Designing a minibinder against a DUF2288 domain-containing protein

A tryptophan on a beta strand is the most distinctive residue of the binding site on this target, a DUF2288 domain-containing protein. The site also offers a hydrophobic patch of phenylalanine, valine and isoleucines, a helix displaying an alanine and a glycine, and a stretch of backbone open to hydrogen bonds. The binder is a helical miniprotein of 73 residues. All structures and outcomes here are computer predictions of binding, based on a model's assessment of the interface rather than on measurement.

Target sequence: MTDHTSTLYAKLIGETAIIEWKALERFWAKGDLIWVAPGLDLIEVASAFAQNQSETVAKWRSDGTVVPVPVDIATSLQARDPEIWAVVVSPFILIQEKTSQMH

Starting binder sequence: SIEIEMFLPTAKSLIKRAKKAMKNGASKEELELFVLALELAIEEYKKEDDEEVKEAIERMEKAKEELLEYLKN

Predicted starting complex, target first:
Amino acid sequence: MTDHTSTLYAKLIGETAIIEWKALERFWAKGDLIWVAPGLDLIEVASAFAQNQSETVAKWRSDGTVVPVPVDIATSLQARDPEIWAVVVSPFILIQEKTSQMH
Amino acid sequence: SIEIEMFLPTAKSLIKRAKKAMKNGASKEELELFVLALELAIEEYKKEDDEEVKEAIERMEKAKEELLEYLKN
Repeated sequence: MTDHTSTLYAKLIGETAIIEWKALERFWAKGDLIWVAPGLDLIEVASAFAQNQSETVAKWRSDGTVVPVPVDIATSLQARDPEIWAVVVSPFILIQEKTSQMH
Repeated sequence: SIEIEMFLPTAKSLIKRAKKAMKNGASKEELELFVLALELAIEEYKKEDDEEVKEAIERMEKAKEELLEYLKN
């Protein structure tokens, strides 16, 4: 959690949901879903998208860590049906699988 | 639009997270961030004249009031 309060952070938090794959599937079919790898901060990635940080986004894409949801990942999400973090940054939805956190 | 279709899931998630933060004893700064997030979401949702959206707004307003009351001690 950060000490600073910014309108962008609050807006992104307000655009974030925990959701199931079935609610996201139609957006995947339209090409609107972006997968964010475990280990990255979803809000940090969303902020870069919102601020049009093209070079940063291009680097993540080339690294394979922020990419349009591939078929194999979509298939896995459908089969396992985990909870998914989703944040809307038009025209995309960025998603990251919610994993159990240890205390 | 994609934003409109995500309004209801997003509102439910935001309310749940705000209530959980209060239950877990989150810092004043974190709770104030949730108040701001709720305010911004409510303003965005008010742009739509839809019955389900109105219900979501009412629930978000109630959650905001609970946070503000909690913050007063």

At the start, helix 1 of the binder sets I2 and M6 into the patch formed by target I19, F27, V88 and I93. Further along, binder S13 and R17 hydrogen-bond to the target backbone, with R17 lying against target W85. Helix 2 brings binder L33, F34, L36, A37 and L40 to the target helix bearing A10, K11 and I13. Each trial mutates the best design so far, called the parent sequence, and is compared with it.

Trial 1. The binder is mutated from E to V at position 29, and it comes out behind in the prediction. This glutamate in helix 2 has no steady contact with the target, yet the variant can no longer be placed with confidence. The contacts do not explain the result. Valine suits a helix less well than glutamate, so the cost may lie within the binder's own fold.

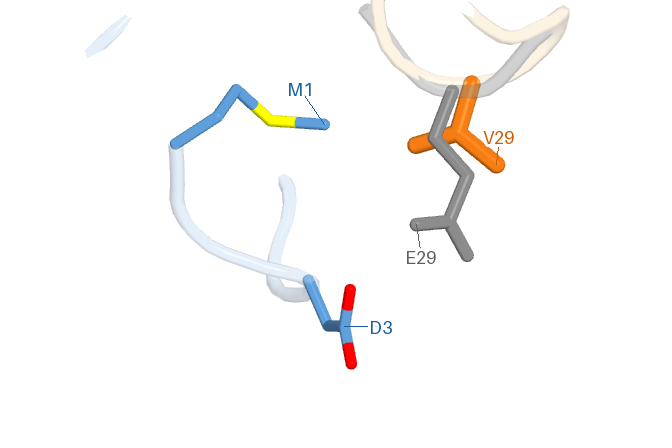
E to V at position 29, overlaid on the parent's pose near target M1 and D3, with the old side chain gray, the new one orange and target residues blue. Here and below, any dashes link polar atoms that lie close in one sampled model; a bond that most other predictions lack is treated as absent in the text.

Trial 2. A to G at position 37 puts the design behind the parent sequence. The alanine, in helix 2, rests against target A10 and I13, and with glycine the model finds no reliable arrangement of the complex. Removing the methyl group probably leaves a gap in the packing and makes the helix more flexible.

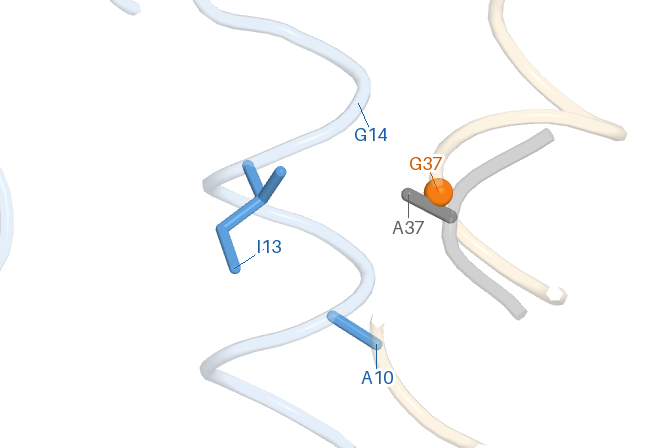
A to G at position 37, beside target A10, I13 and G14.

Trial 3. With L to I at position 33, the design comes out ahead in the prediction. Leucine at this helix 2 position touches target A10 and I13, whereas isoleucine touches Y9 and A10. Binder R17 also loses its hydrogen bond to the backbone of target I13. The two side chains are equal in size, which suggests that branching nearer the backbone fits this surface better. The variant becomes the parent sequence.

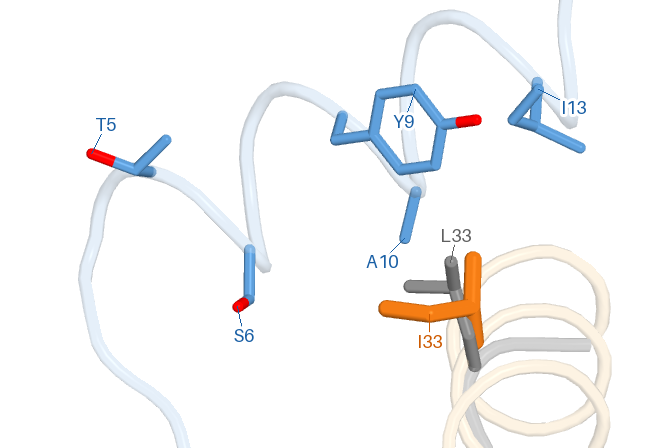
L to I at position 33, with target Y9, A10 and I13 among its neighbors.

Trial 4. S to M at position 13 leaves the design far behind. The serine in helix 1 lies against target A17 and hydrogen-bonds to the backbone of target I18. Methionine has no hydroxyl to make that bond and is probably too long for so close an approach. The variant has no dependable modelled position on the target.

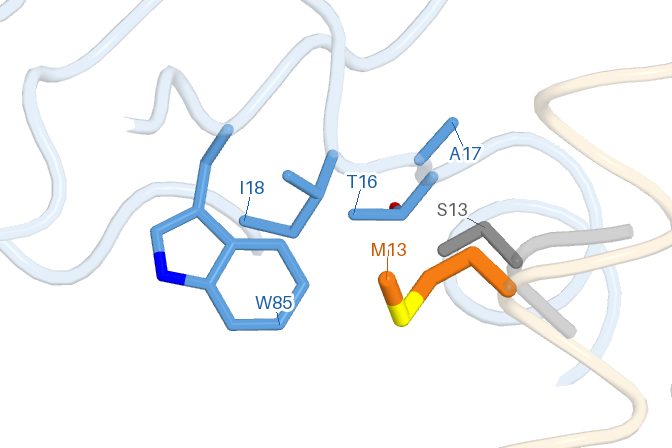
S to M at position 13, facing target T16, A17, I18 and W85.

Trial 5. The mutation A to L at position 37 comes out far behind in the prediction. Alanine fits against the target helix around A10, but the leucine variant yields no convincing complex, probably because its bulk holds the helices apart. Taken with the glycine result, this suggests a space that suits a methyl group and little more.

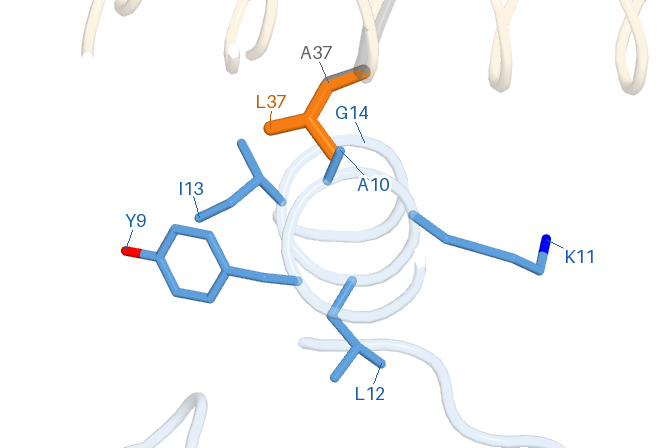
A to L at position 37, overlaid on the parent's pose beside target residues Y9 to G14.

Trial 6. A to G at position 37 is combined with E to Q at position 44, and the pair falls far behind. In the parent sequence, binder E44 of helix 2 forms a salt bridge with target K11 while lying near the like charge of target E15. The variant gives up both that charge and the alanine methyl, and its placement is uncertain. Glycine was already unfavorable alone, so the loss cannot be pinned on glutamine.

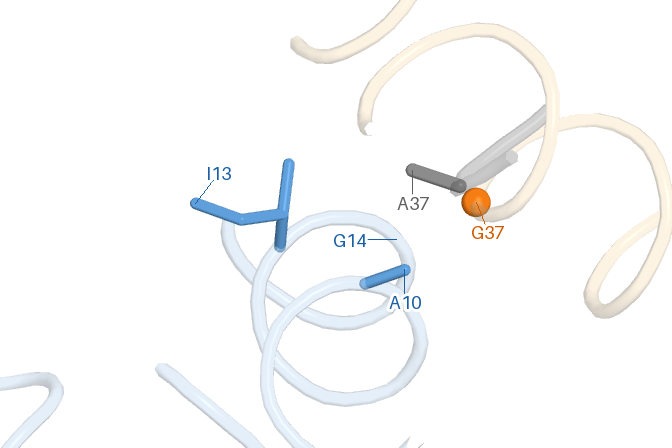
A to G at position 37 in the double mutant, with target A10, I13 and G14.

Trial 7. Together, E to K at position 3 and P to A at position 9 come out far behind. In helix 1 of the parent, E3 hydrogen-bonds to target S90 and the ring of P9 leans on target I19. No trustworthy pose emerges for the variant. Lysine cannot accept a hydrogen bond as glutamate does, and alanine offers less nonpolar surface than proline, so either mutation or both could be responsible.

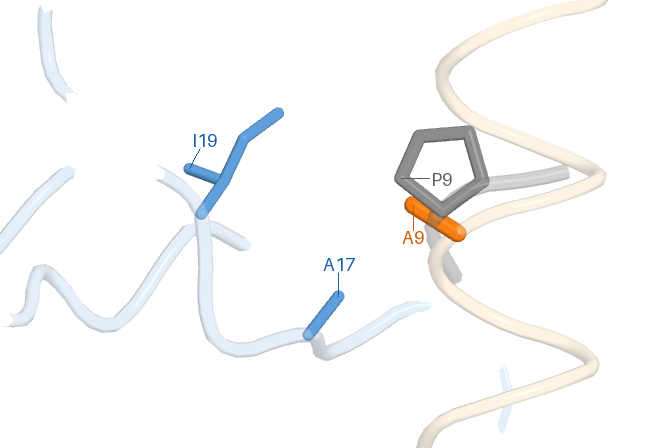
P to A at position 9, near target A17 and I19.

Trial 8. The prediction places E to M at position 5 far behind the parent sequence. This helix 1 glutamate pairs with target R26 and lies along target F27. Methionine could in principle cover the aromatic ring, but it cannot form a salt bridge, and the model no longer settles on a complex. The charge pair appears to matter at this edge of the hydrophobic patch.

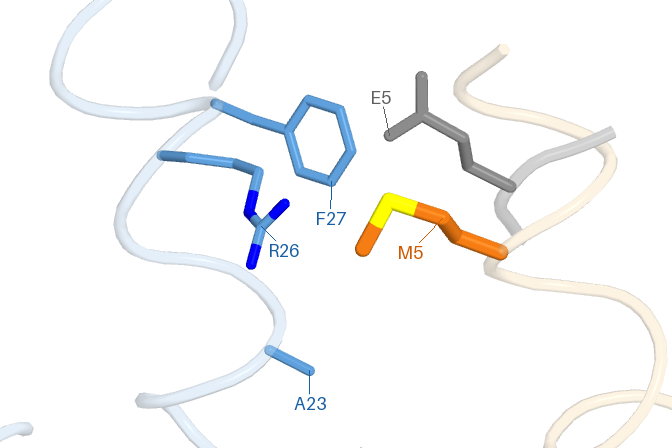
E to M at position 5, with target A23, R26 and F27.

Trial 9. K to D at position 47 and E to K at position 55 together come out far ahead in the prediction. Position 47 is in a loop and position 55 in helix 3, and neither has a steady target contact before or after. The only new contact is a distant one, between binder I2 and target F92, which hardly explains so large a gain. Rearranged surface charges may favor the binder's fold, but neither mutation can be credited alone. Both are carried forward.

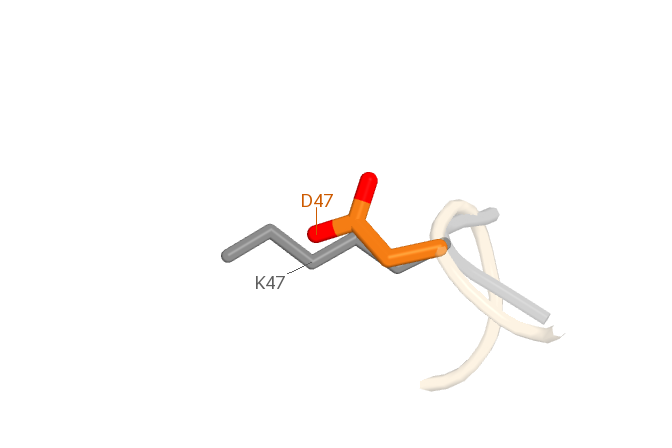
K to D at position 47, with no target residue close enough to be drawn.

Trial 10. A variant with P to L at position 9 and S to A at position 13 finishes far behind the new parent sequence. It replaces the compact ring against target I19 with a larger side chain and removes the hydroxyl that bonds to the backbone of target I18. The model cannot position it reliably. Both substitutions of the serine lose that hydroxyl and fare poorly, although here the leucine may contribute as well.

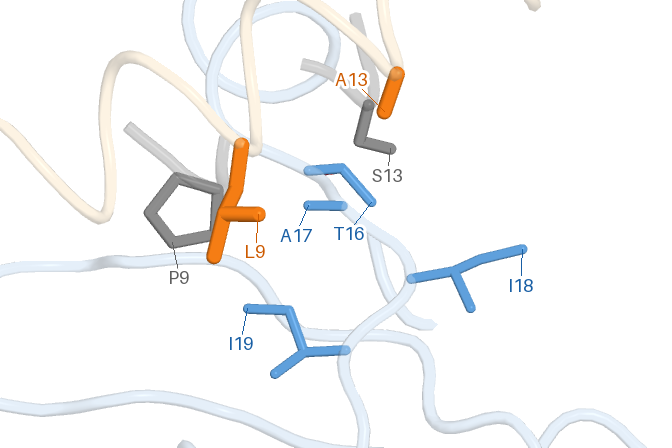
P to L at position 9 and S to A at position 13, along target T16, A17, I18 and I19.

Trial 11. After Y to L at position 45, the design comes out far behind. Neither side chain at this helix 2 position makes a lasting contact with the target, though binder I2 loses touch with target F92. The contacts give little account of such a drop. The tyrosine may help to hold the binder's helices in the arrangement that the interface needs.

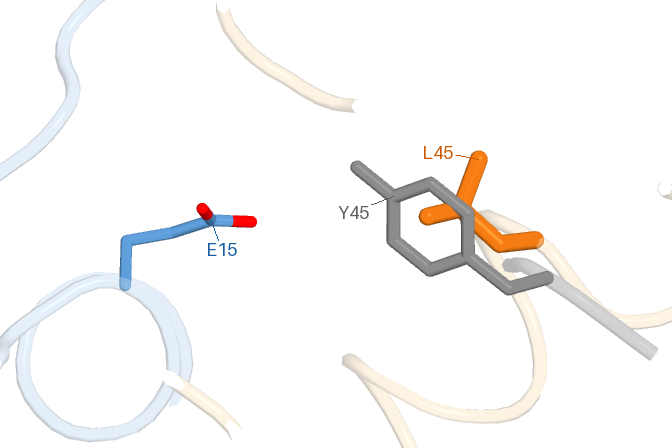
Y to L at position 45, with target E15.

Trial 12. L to Y at position 14 lands far behind in the prediction. The leucine in helix 1 covers target G14, where the absence of a side chain lets the binder come close to the backbone. With tyrosine there is no well-defined complex. Its long, rigid ring and polar tip probably cannot fit where the leucine does.

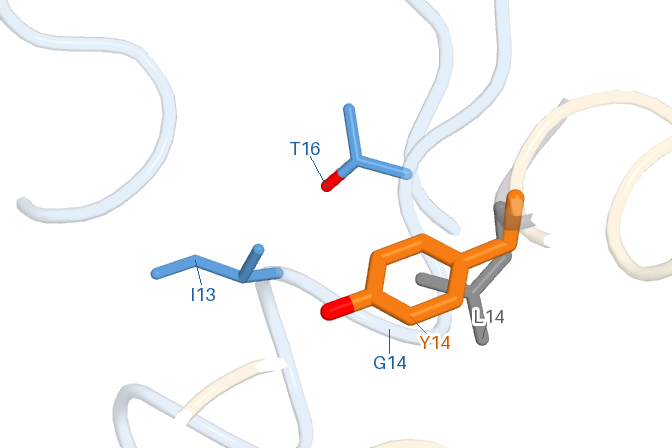
L to Y at position 14, opposite target I13, G14 and T16.

Trial 13. Pairing M to V at position 6 with L to Y at position 40 puts the design far behind. In the parent, binder M6 reaches among target I19, L24, F27, V88 and I93, while binder L40 meets target A10 and K11. The variant's pose is unresolved. Valine is probably too short to fill the hydrophobic patch, and tyrosine may crowd the target helix, but this trial cannot separate the two effects.

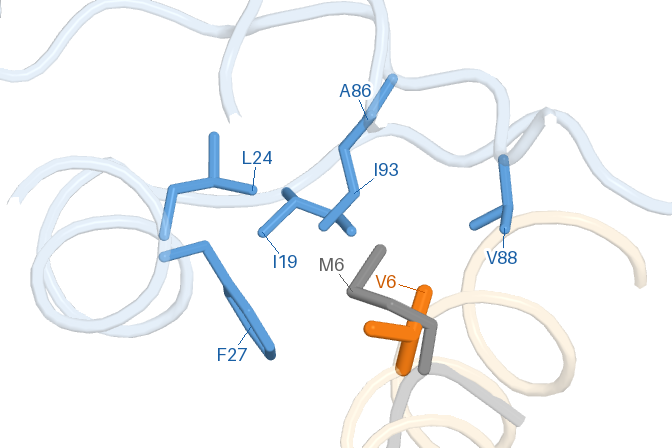
M to V at position 6, among target I19, L24, F27, V88 and I93.

Trial 14. T to N at position 10, made with F to Y at position 34, comes out ahead in the prediction. The asparagine in helix 1 touches target E15 as threonine did, while the tyrosine in helix 2 only grazes target I13, which phenylalanine met more fully. Binder R17 regains its hydrogen bond to the backbone of target I13 but loses contact with target I18, and binder I2 leaves target F92. The restored bond may help, though the contribution of each mutation is unknown. Both enter the parent sequence.

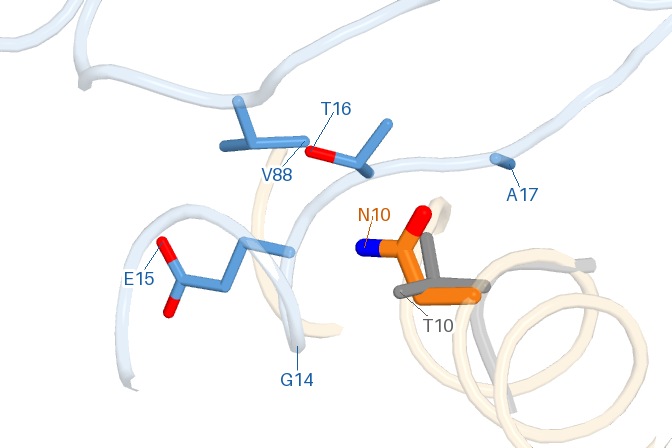
T to N at position 10, beside target G14, E15, T16 and A17.

Trial 15. M to L at position 6 trails far behind the parent sequence. Leucine keeps the contacts with target F27, V88 and I93 but does not reach target I19. Elsewhere, binder E3 now touches target V88, and binder S13 moves its hydrogen bond from the backbone of target I18 to that of T16. These changes suggest that helix 1 shifts without the long, unbranched methionine, and a need for reach also fits the valine result.

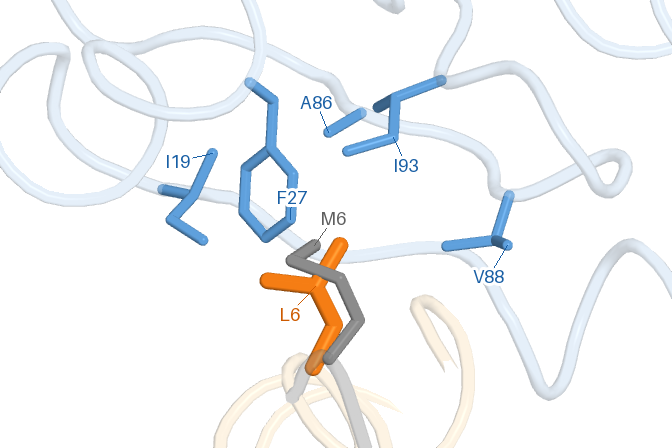
M to L at position 6, among target I19, F27, V88 and I93.

Trial 16. On its own, E to Q at position 44 comes out about level in the prediction. A hydrogen bond to target K11 replaces the salt bridge, and the like charge next to target E15 disappears. The weaker attraction and the relief from repulsion may roughly cancel. This points toward glycine as the main liability in trial 6, although the parent has since changed. The parent sequence keeps its glutamate.

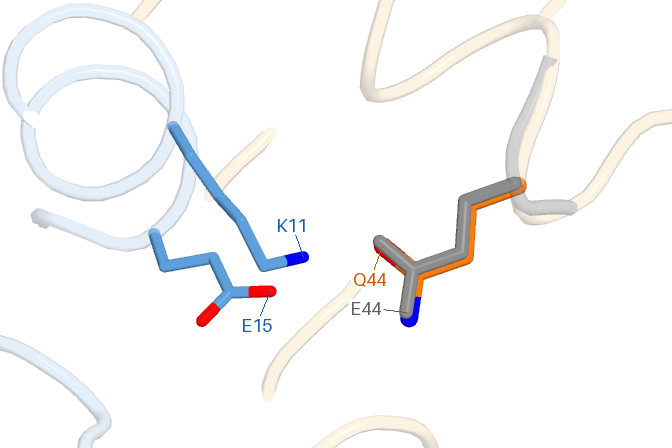
E to Q at position 44, with target K11 and E15.

Trial 17. A to K at position 41 moves the design ahead in the prediction. The alanine in helix 2 has no steady target contact. Lysine extends across target G14, hydrogen-bonds to its backbone and forms a salt bridge with target E15, while binder N10 gains a hydrogen bond to the backbone of that glutamate. A long, positive side chain seems to reach polar groups that alanine leaves unused. The mutation is kept.

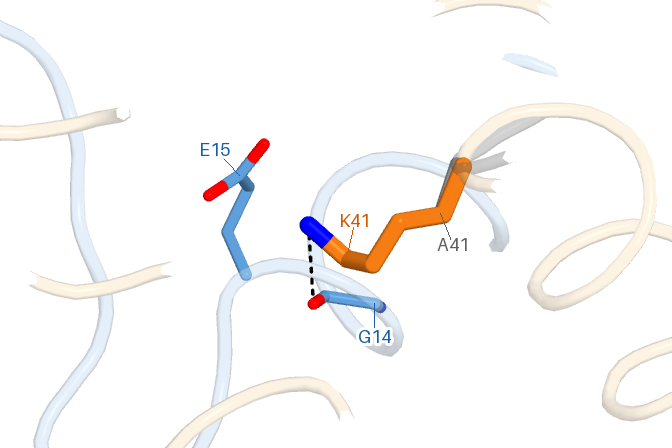
A to K at position 41, with target G14 and E15.

The design from trial 17 is the best overall. It differs from the start in carrying N10, I33, Y34, K41, D47 and K55, and it comes out far ahead of the starting binder in the prediction, with a confidently modelled interface.

Final binder sequence: SIEIEMFLPNAKSLIKRAKKAMKNGASKEELEIYVLALELKIEEYKDEDDEEVKKAIERMEKAKEELLEYLKN

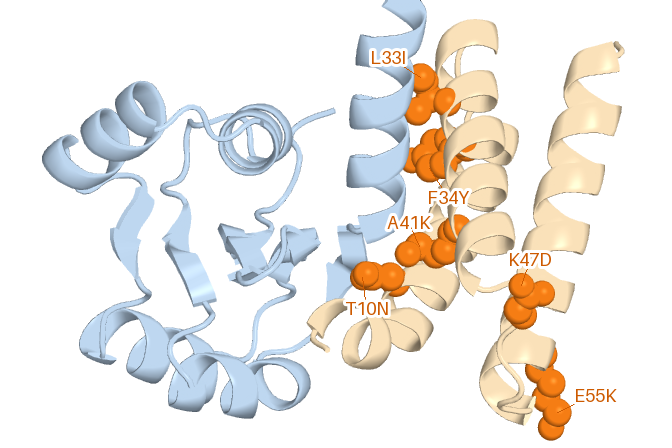
The whole final complex, with the target pale blue, the binder pale orange and the side chains that differ from the start as orange spheres.

Against this target, the predictions favor a helix 1 that combines hydrophobic reach with well-placed polar groups. Binder I2 and a long, flexible M6 occupy the patch around target F27, V88 and I93, while binder P9 covers target I19 and binder L14 covers target G14. Glutamates at binder positions 3 and 5 engage target S90 and R26, respectively. Binder N10, a small S13 and R17 hydrogen-bond to the target backbone between I13 and I18.

On helix 2, the predictions favor a close nonpolar fit around target A10, with isoleucine at binder position 33, leucines at 36 and 40, and alanine at 37. An aromatic ring at binder position 34 meets target I13, lysine at 41 complements target E15, and either glutamate or glutamine at 44 serves target K11.

The predictions disfavor shorter, branched side chains at binder position 6, bulky replacements at 13, 14 and 37, glycine at 37, and loss of the charge at 5 or the hydroxyl at 13. Positions without steady target contacts also deserve care: the favored binder retains E29 and Y45 and carries D47 together with K55.